Side-chain swaps in a nanobody against a histidine kinase domain-containing protein

The target was a histidine kinase domain-containing protein from Cyanophyceae.

Target sequence: MYRLHQSGYCKRTHLICEISGTPYALPPETENILLRIGQEAFTNAIKYARANEIRIDLVYESTLCSLRVKDNGQGFEANDTTLKQGFGLLGMTKRAKRIGGKLSIQSHLGQGTEIIVSVHREMTV

Starting nanobody, numbered sequentially along the chain: EVQLVESGGGLVQAGGSLRLSCAASGRTDGILFTGWFRQAPGKERTFVARILSLGDDTYYADSVKGRFTISRDNAKNTVYLQMNSLKPEDTAIYYCAADVLNPSLELKEYWGQGTQVTVSS

Modelled complex:
Amino acid sequence: MYRLHQSGYCKRTHLICEISGTPYALPPETENILLRIGQEAFTNAIKYARANEIRIDLVYESTLCSLRVKDNGQGFEANDTTLKQGFGLLGMTKRAKRIGGKLSIQSHLGQGTEIIVSVHREMTV
Amino acid sequence: EVQLVESGGGLVQAGGSLRLSCAASGRTDGILFTGWFRQAPGKERTFVARILSLGDDTYYADSVKGRFTISRDNAKNTVYLQMNSLKPEDTAIYYCAADVLNPSLELKEYWGQGTQVTVSS
Repeated sequence: MYRLHQSGYCKRTHLICEISGTPYALPPETENILLRIGQEAFTNAIKYARANEIRIDLVYESTLCSLRVKDNGQGFEANDTTLKQGFGLLGMTKRAKRIGGKLSIQSHLGQGTEIIVSVHREMTV
Repeated sequence: EVQLVESGGGLVQAGGSLRLSCAASGRTDGILFTGWFRQAPGKERTFVARILSLGDDTYYADSVKGRFTISRDNAKNTVYLQMNSLKPEDTAIYYCAADVLNPSLELKEYWGQGTQVTVSS
């Protein structure tokens, strides 16, 4: 896996992307917003985590689709207002709400950061 | 599919300046970042600079810090590399590259064809 993100400009950060389950269509707006949240989470991991690995997983379950962005960097405690603002959590949460989804974050010092956005599969008429 | 087209290369005297352009077209809405790489004759391709798609966060190789500036014009889907105080060792083919999440959230890597920069003494 020889990628731009490994060439030293991300300080040896390795990016892994994986799709699990059987992909199904989501409304175009939902897919676009998931993409935006993935971009924001990636940007935050590069800027703040000092990680050597960033993992993006897209998981398709029968009624739930989840986007997970996890890094193995320095992490932070949830009560750190400065990192929370720089992480853009308000914007990502607002985007998730527009598509009926839920955003959660887990971060602890020394354990990296994990952002998960989950949306229910909607069957259109 | 993303297409990247570089332009702005050429011949310049040492101490001079050039501005490279990288125009992106196609499905550009998933670009994570755009970067510049260079390859001197007989050498490996090396990193020069990159800019994140969201915000203006930039990062530079030590050999170009203070001389090169990367920037973006979102209206034109174009990333620029302003190269000042050029040295003969900057002579290389300069490649634009981008990592892109497609709508299926798969990561793809795209490269331009390259543009030649030659710095004479």

All structures and outcomes described here were predicted by a model and remain untested by experiment.

The first design swapped the binder's CDR3 leucine for tyrosine, L105Y, and was disfavored by the calculation. The leucine had rested against target L35 and L58, whereas the tyrosine variant could not be placed reliably. A larger ring with a polar tip may have suited that aliphatic patch poorly.

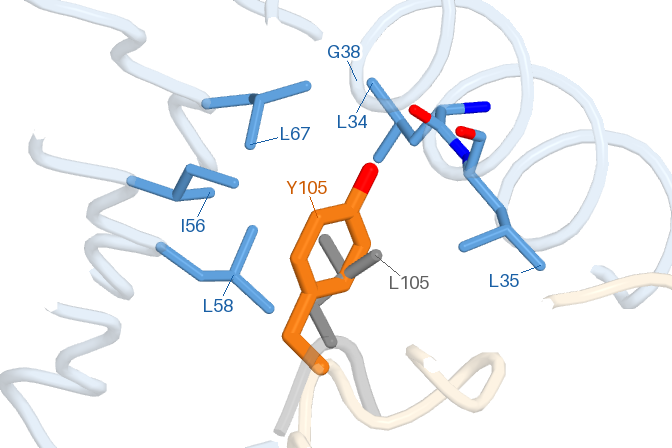
L105Y beside target L35, I56 and L58, with the old side chain gray, the new one orange and target residues blue. In every panel, a dashed line is a polar contact in that particular model; some don't hold up in repeat predictions, and the text doesn't count them.

Made together on the starting sequence, G30V in CDR1 and L105I and E106G in CDR3 were strongly favored. Binder position 30 only grazed target L35 and Q39, before and after. I105 gave up the leucine's packing on target L35 and L58, and G106 only brushed target I19, where the glutamate had packed. Elsewhere, binder P103 settled onto target E31 and L35, and binder R50 traded packing on target Y9 for a hydrogen bond to its backbone. Glycine's flexibility may have let CDR3 reseat, but no swap could be credited alone. This design became the parent for the next swaps.

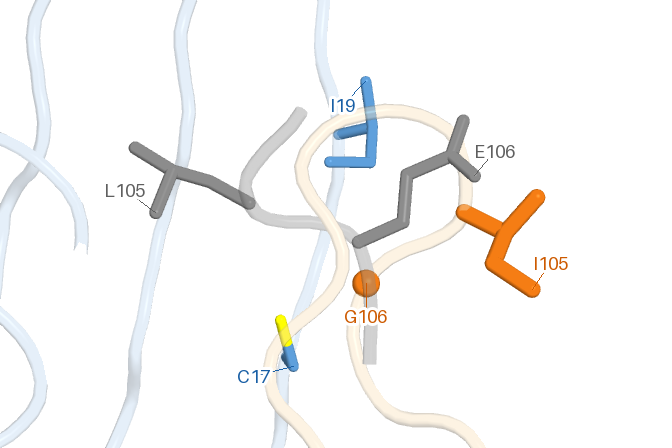
L105I and E106G near target C17 and I19, with the old binder laid onto the new pose.

The calculation disfavored S53I in CDR2. Serine and isoleucine alike made only glancing contact with target Q39, so the added hydrocarbon found no new packing.

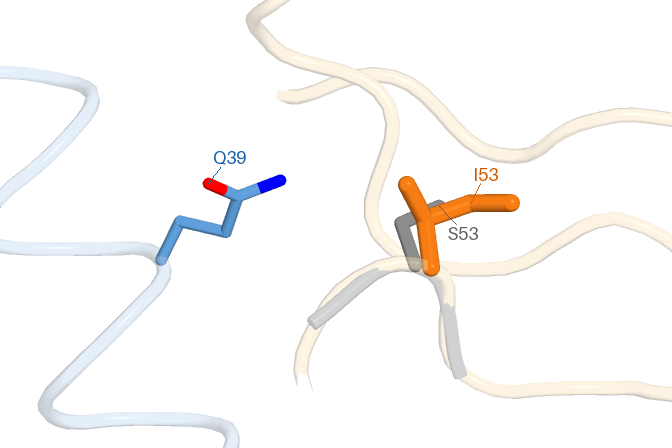
S53I beside target Q39.

A design combining L54F and Y59F in CDR2 with I105F was disfavored. F54 kept the leucine's contacts with target Q39 and T43 but exchanged E40 for R36. F59 stayed on target Y9 and lost C10, while position 105 still only skimmed target I19. New packing of framework R45 and W111 on target Y2 did not offset the cost, whose source remained unclear.

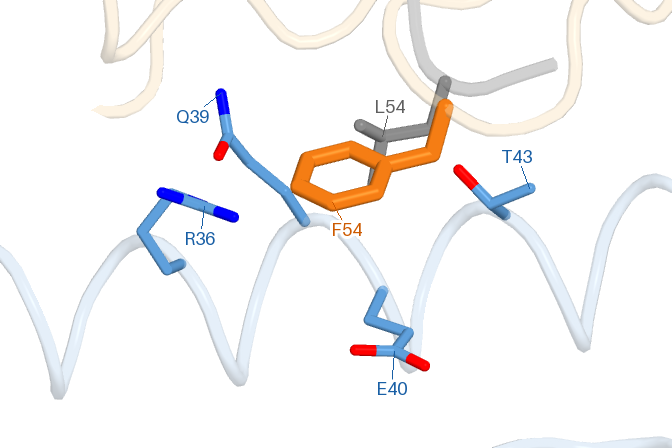
L54F among target R36, Q39, E40 and T43.

The CDR3 swaps I105P, L107I and E109D were strongly disfavored as a set. In the parent, L107 lay against target H5, L15 and C17, and E109 packed on target R3 and L4 while hydrogen bonding to the L4 backbone. The variant had no dependable pose. Proline restricts the backbone, isoleucine branches earlier than leucine and aspartate has less reach than glutamate, so any of them could have unsettled the loop.

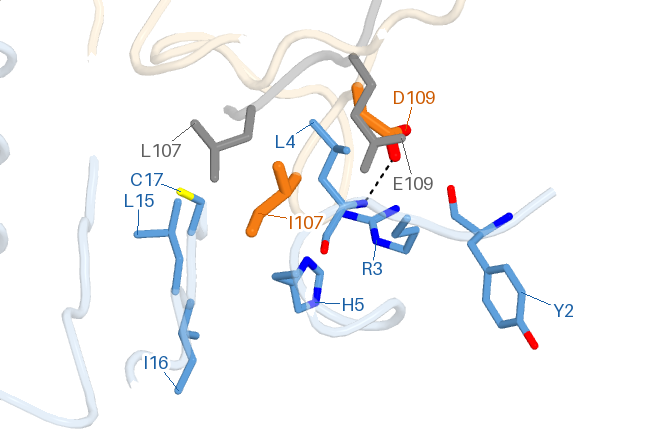
L107I and E109D with target R3, L4, H5, L15 and C17.

S53V was disfavored relative to the parent. Valine, like serine, scarcely reached target Q39, and the contacts did not explain the result. Since isoleucine had also lost, this part of CDR2 may prefer a small polar residue to a branched hydrophobic one.

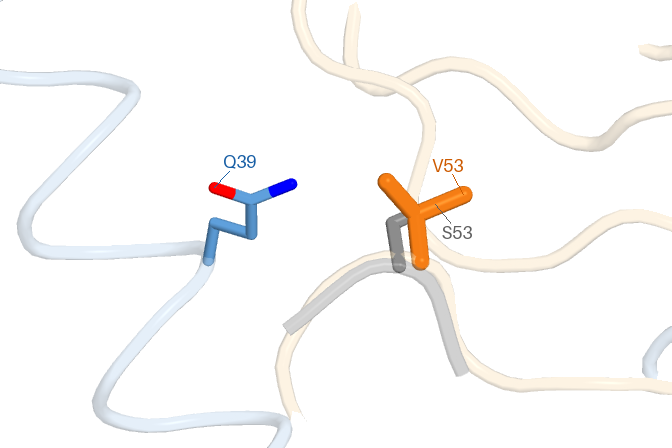
S53V beside target Q39.

In CDR1, L32T was strongly disfavored by the calculation. The leucine had packed on Q39 and F42 of a target helix, and with threonine the model found no convincing arrangement. The shorter, more polar side chain probably could not cover the same surface.

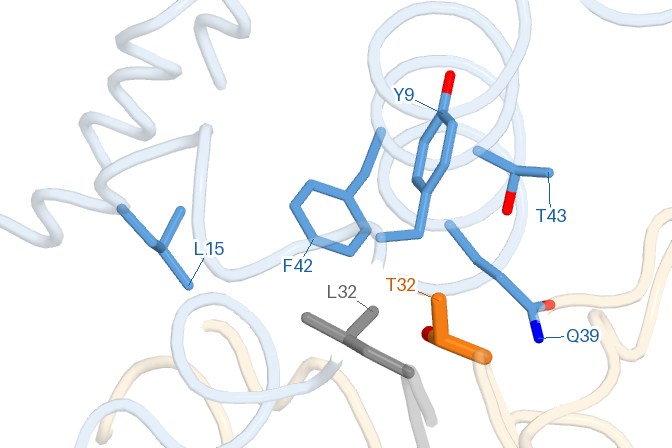
L32T near target Q39, F42 and T43.

The calculation also strongly disfavored L52Y in CDR2. The parent's leucine met target I46, a pairing of two aliphatic side chains. The variant's placement was uncertain, but a rigid phenol ring may have been too large for this spot on the helix.

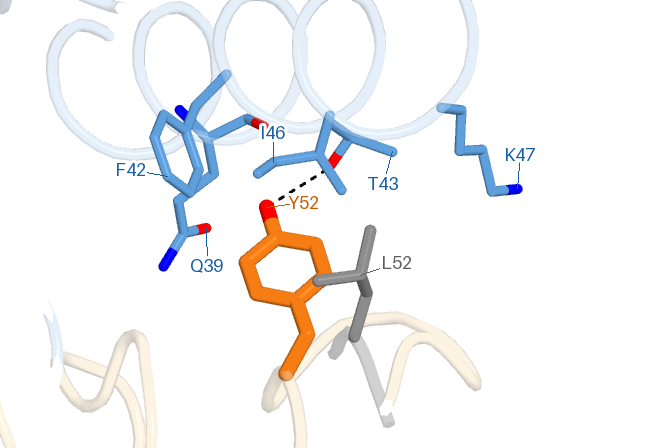
L52Y near target T43, I46 and K47.

G106F, in CDR3, was heavily disfavored. Where glycine had hardly touched target C17 and I19, phenylalanine packed on both and on target I56, D57 and L58, and binder R50 regained packing on target Y9. A broader contact surface thus did not make a better design, perhaps because the loop depended on backbone shapes that come easily only to glycine.

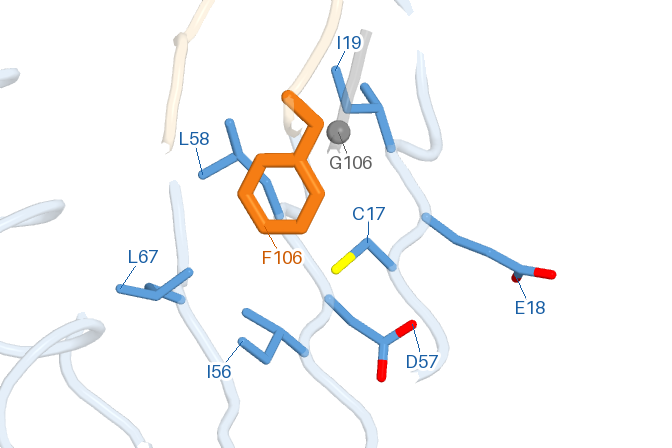
G106F with target C17, I19, I56, D57 and L58.

The neighboring swap L107S was strongly disfavored. It removed the leucine that spanned target H5, L15 and C17, and no reliable pose emerged. Serine was probably too small and polar to replace that largely nonpolar packing.

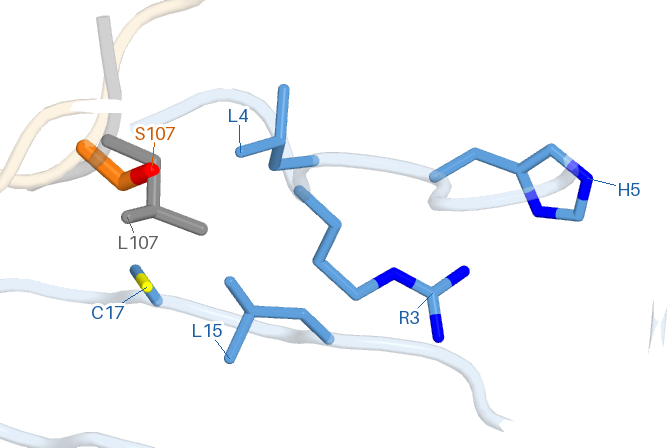
L107S with target H5, L15 and C17.

F33M in CDR1 was neither favored nor disfavored, and the parent was kept. Phenylalanine had contacted target L4, H5 and Y9, whereas methionine lay against target C10 and F42, and binder D99 lost its packing on target H5. The flexible hydrophobic chain apparently exchanged one set of contacts for another of similar worth.

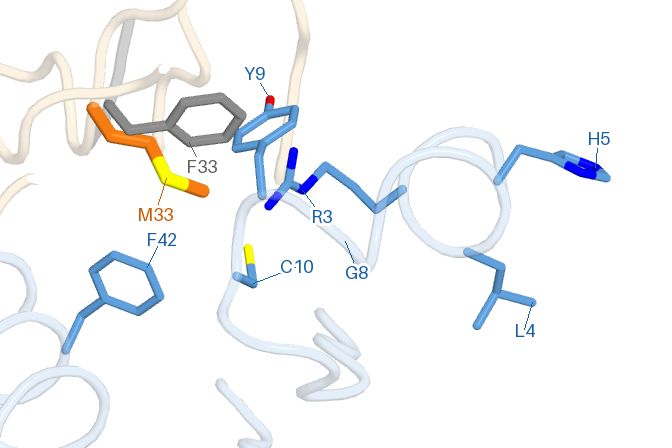
F33M among target L4, H5, Y9, C10 and F42.

The design carrying G106I was disfavored by a wide margin. Isoleucine packed on target I19, and binder L52 and I105 gained contacts with target K47 and L58, respectively. However, the backbone hydrogen bond from binder P103 to target Y60 disappeared. Together with G106F, this suggested that loop geometry mattered more at position 106 than added packing.

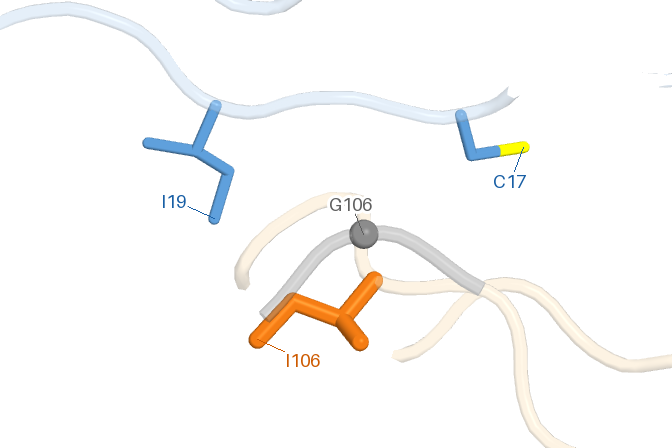
G106I beside target C17 and I19.

K108Y in CDR3 was strongly disfavored. The lysine had no lasting contact with the target and the variant could not be positioned with confidence, so the contacts offered no explanation. An indirect effect on the loop's shape was possible.

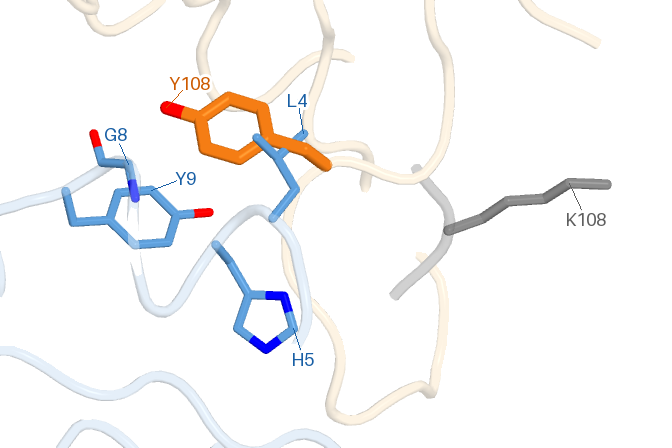
K108Y near target L4, H5, G8 and Y9, with the variant laid onto the parent's pose.

The calculation strongly disfavored the combination of R50G, L52M and L107F. In the parent, R50 hydrogen bonded to the backbone of target Y9, L52 met target I46, and L107 covered target H5, L15 and C17. Glycine has no side chain to offer such a bond, and the other swaps reshaped hydrophobic contacts in both CDR2 and CDR3. The variant gave no trustworthy pose, and the loss could not be assigned to one swap.

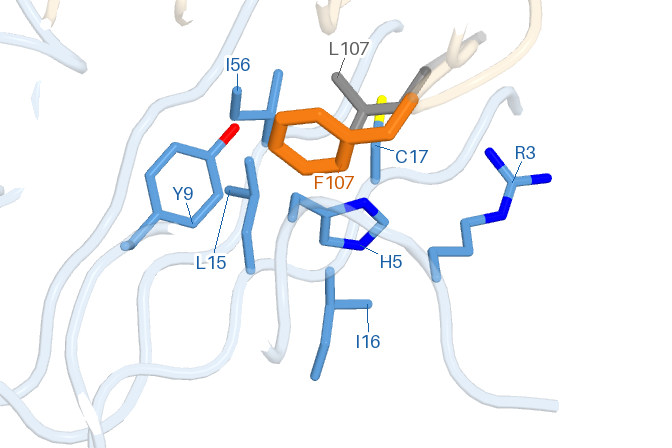
L107F near target H5, L15 and C17, with the variant laid onto the parent's pose.

R27H in CDR1, joined by D57Q and Y59I in CDR2, was strongly disfavored. H27 lost the arginine's hydrogen bond to target N32. Q57 only brushed target I46, where aspartate had lain against the oppositely charged target K47. I59 lost the tyrosine's packing on target Y9 and C10, and binder R50 no longer bonded to the Y9 backbone. Each of these losses may have contributed.

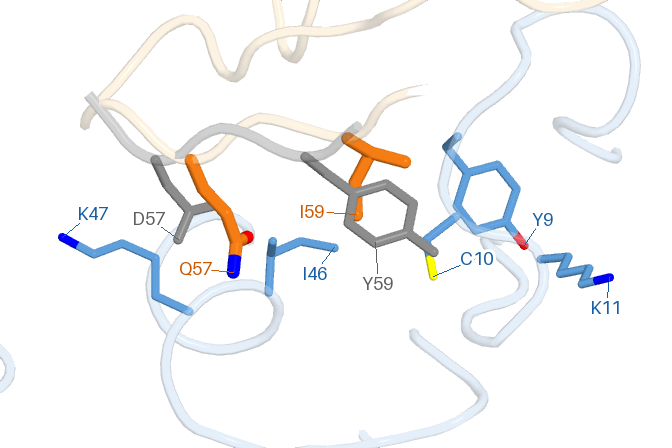
Y59I and D57Q with target Y9, C10, K11, I46 and K47.

D99H in CDR3 was favored by the calculation and was carried forward. Aspartate had packed on and hydrogen bonded to target H5, while histidine made both kinds of contact with target Y9. Binder R50 also gained packing on Y9 and binder L52 on target K47, although binder E109 lost its bond to the target L4 backbone. Histidine may have suited the tyrosine because it offers a flat ring and hydrogen bonding in one side chain.

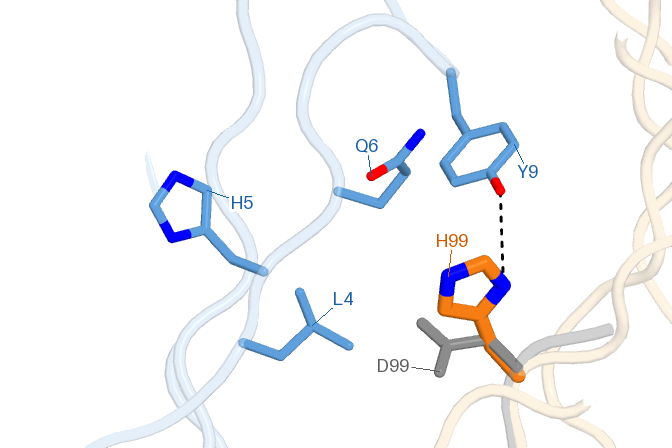
D99H with target L4, H5, Q6 and Y9.

The best design overall carried G30V, D99H, L105I and E106G. It was strongly favored over the start, and its interface was predicted with confidence.

Final sequence: EVQLVESGGGLVQAGGSLRLSCAASGRTDVILFTGWFRQAPGKERTFVARILSLGDDTYYADSVKGRFTISRDNAKNTVYLQMNSLKPEDTAIYYCAAHVLNPSIGLKEYWGQGTQVTVSS

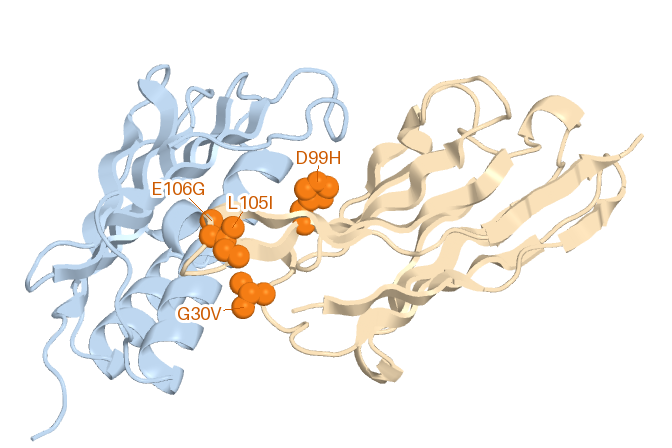
The whole final complex, with the target pale blue, the binder pale orange and side chains that differ from the start as orange spheres.

The predictions favored a binder that surrounded target Y9 with rings and hydrogen bonding partners: F33, framework F37 and F47, R50 and H99. Histidine was preferred to aspartate at 99, and methionine was tolerated at 33. Leucines supplied much of the remaining packing, with binder L32, L52 and L54 along the target helix from Q39 to K47, L101 on target L35, and L107 on target L15 and C17. Single swaps supported keeping leucine at 32, 52 and 107. Binder V30 and P103 also covered target L35, and backbone hydrogen bonds joined binder I31 and P103 to target Q39 and Y60. Binder R27 formed a salt bridge with target E31, while binder D57 and Y59 lay against target K47 and K11.

The predictions also favored glycine at binder position 106, serine at 53 and lysine at 108, although these made little or no contact with the target. They argued against small polar residues at 32 and 107, tyrosine at 52, 105 or 108, branched hydrophobic residues at 53, and bulk at 106, even where that bulk added contacts.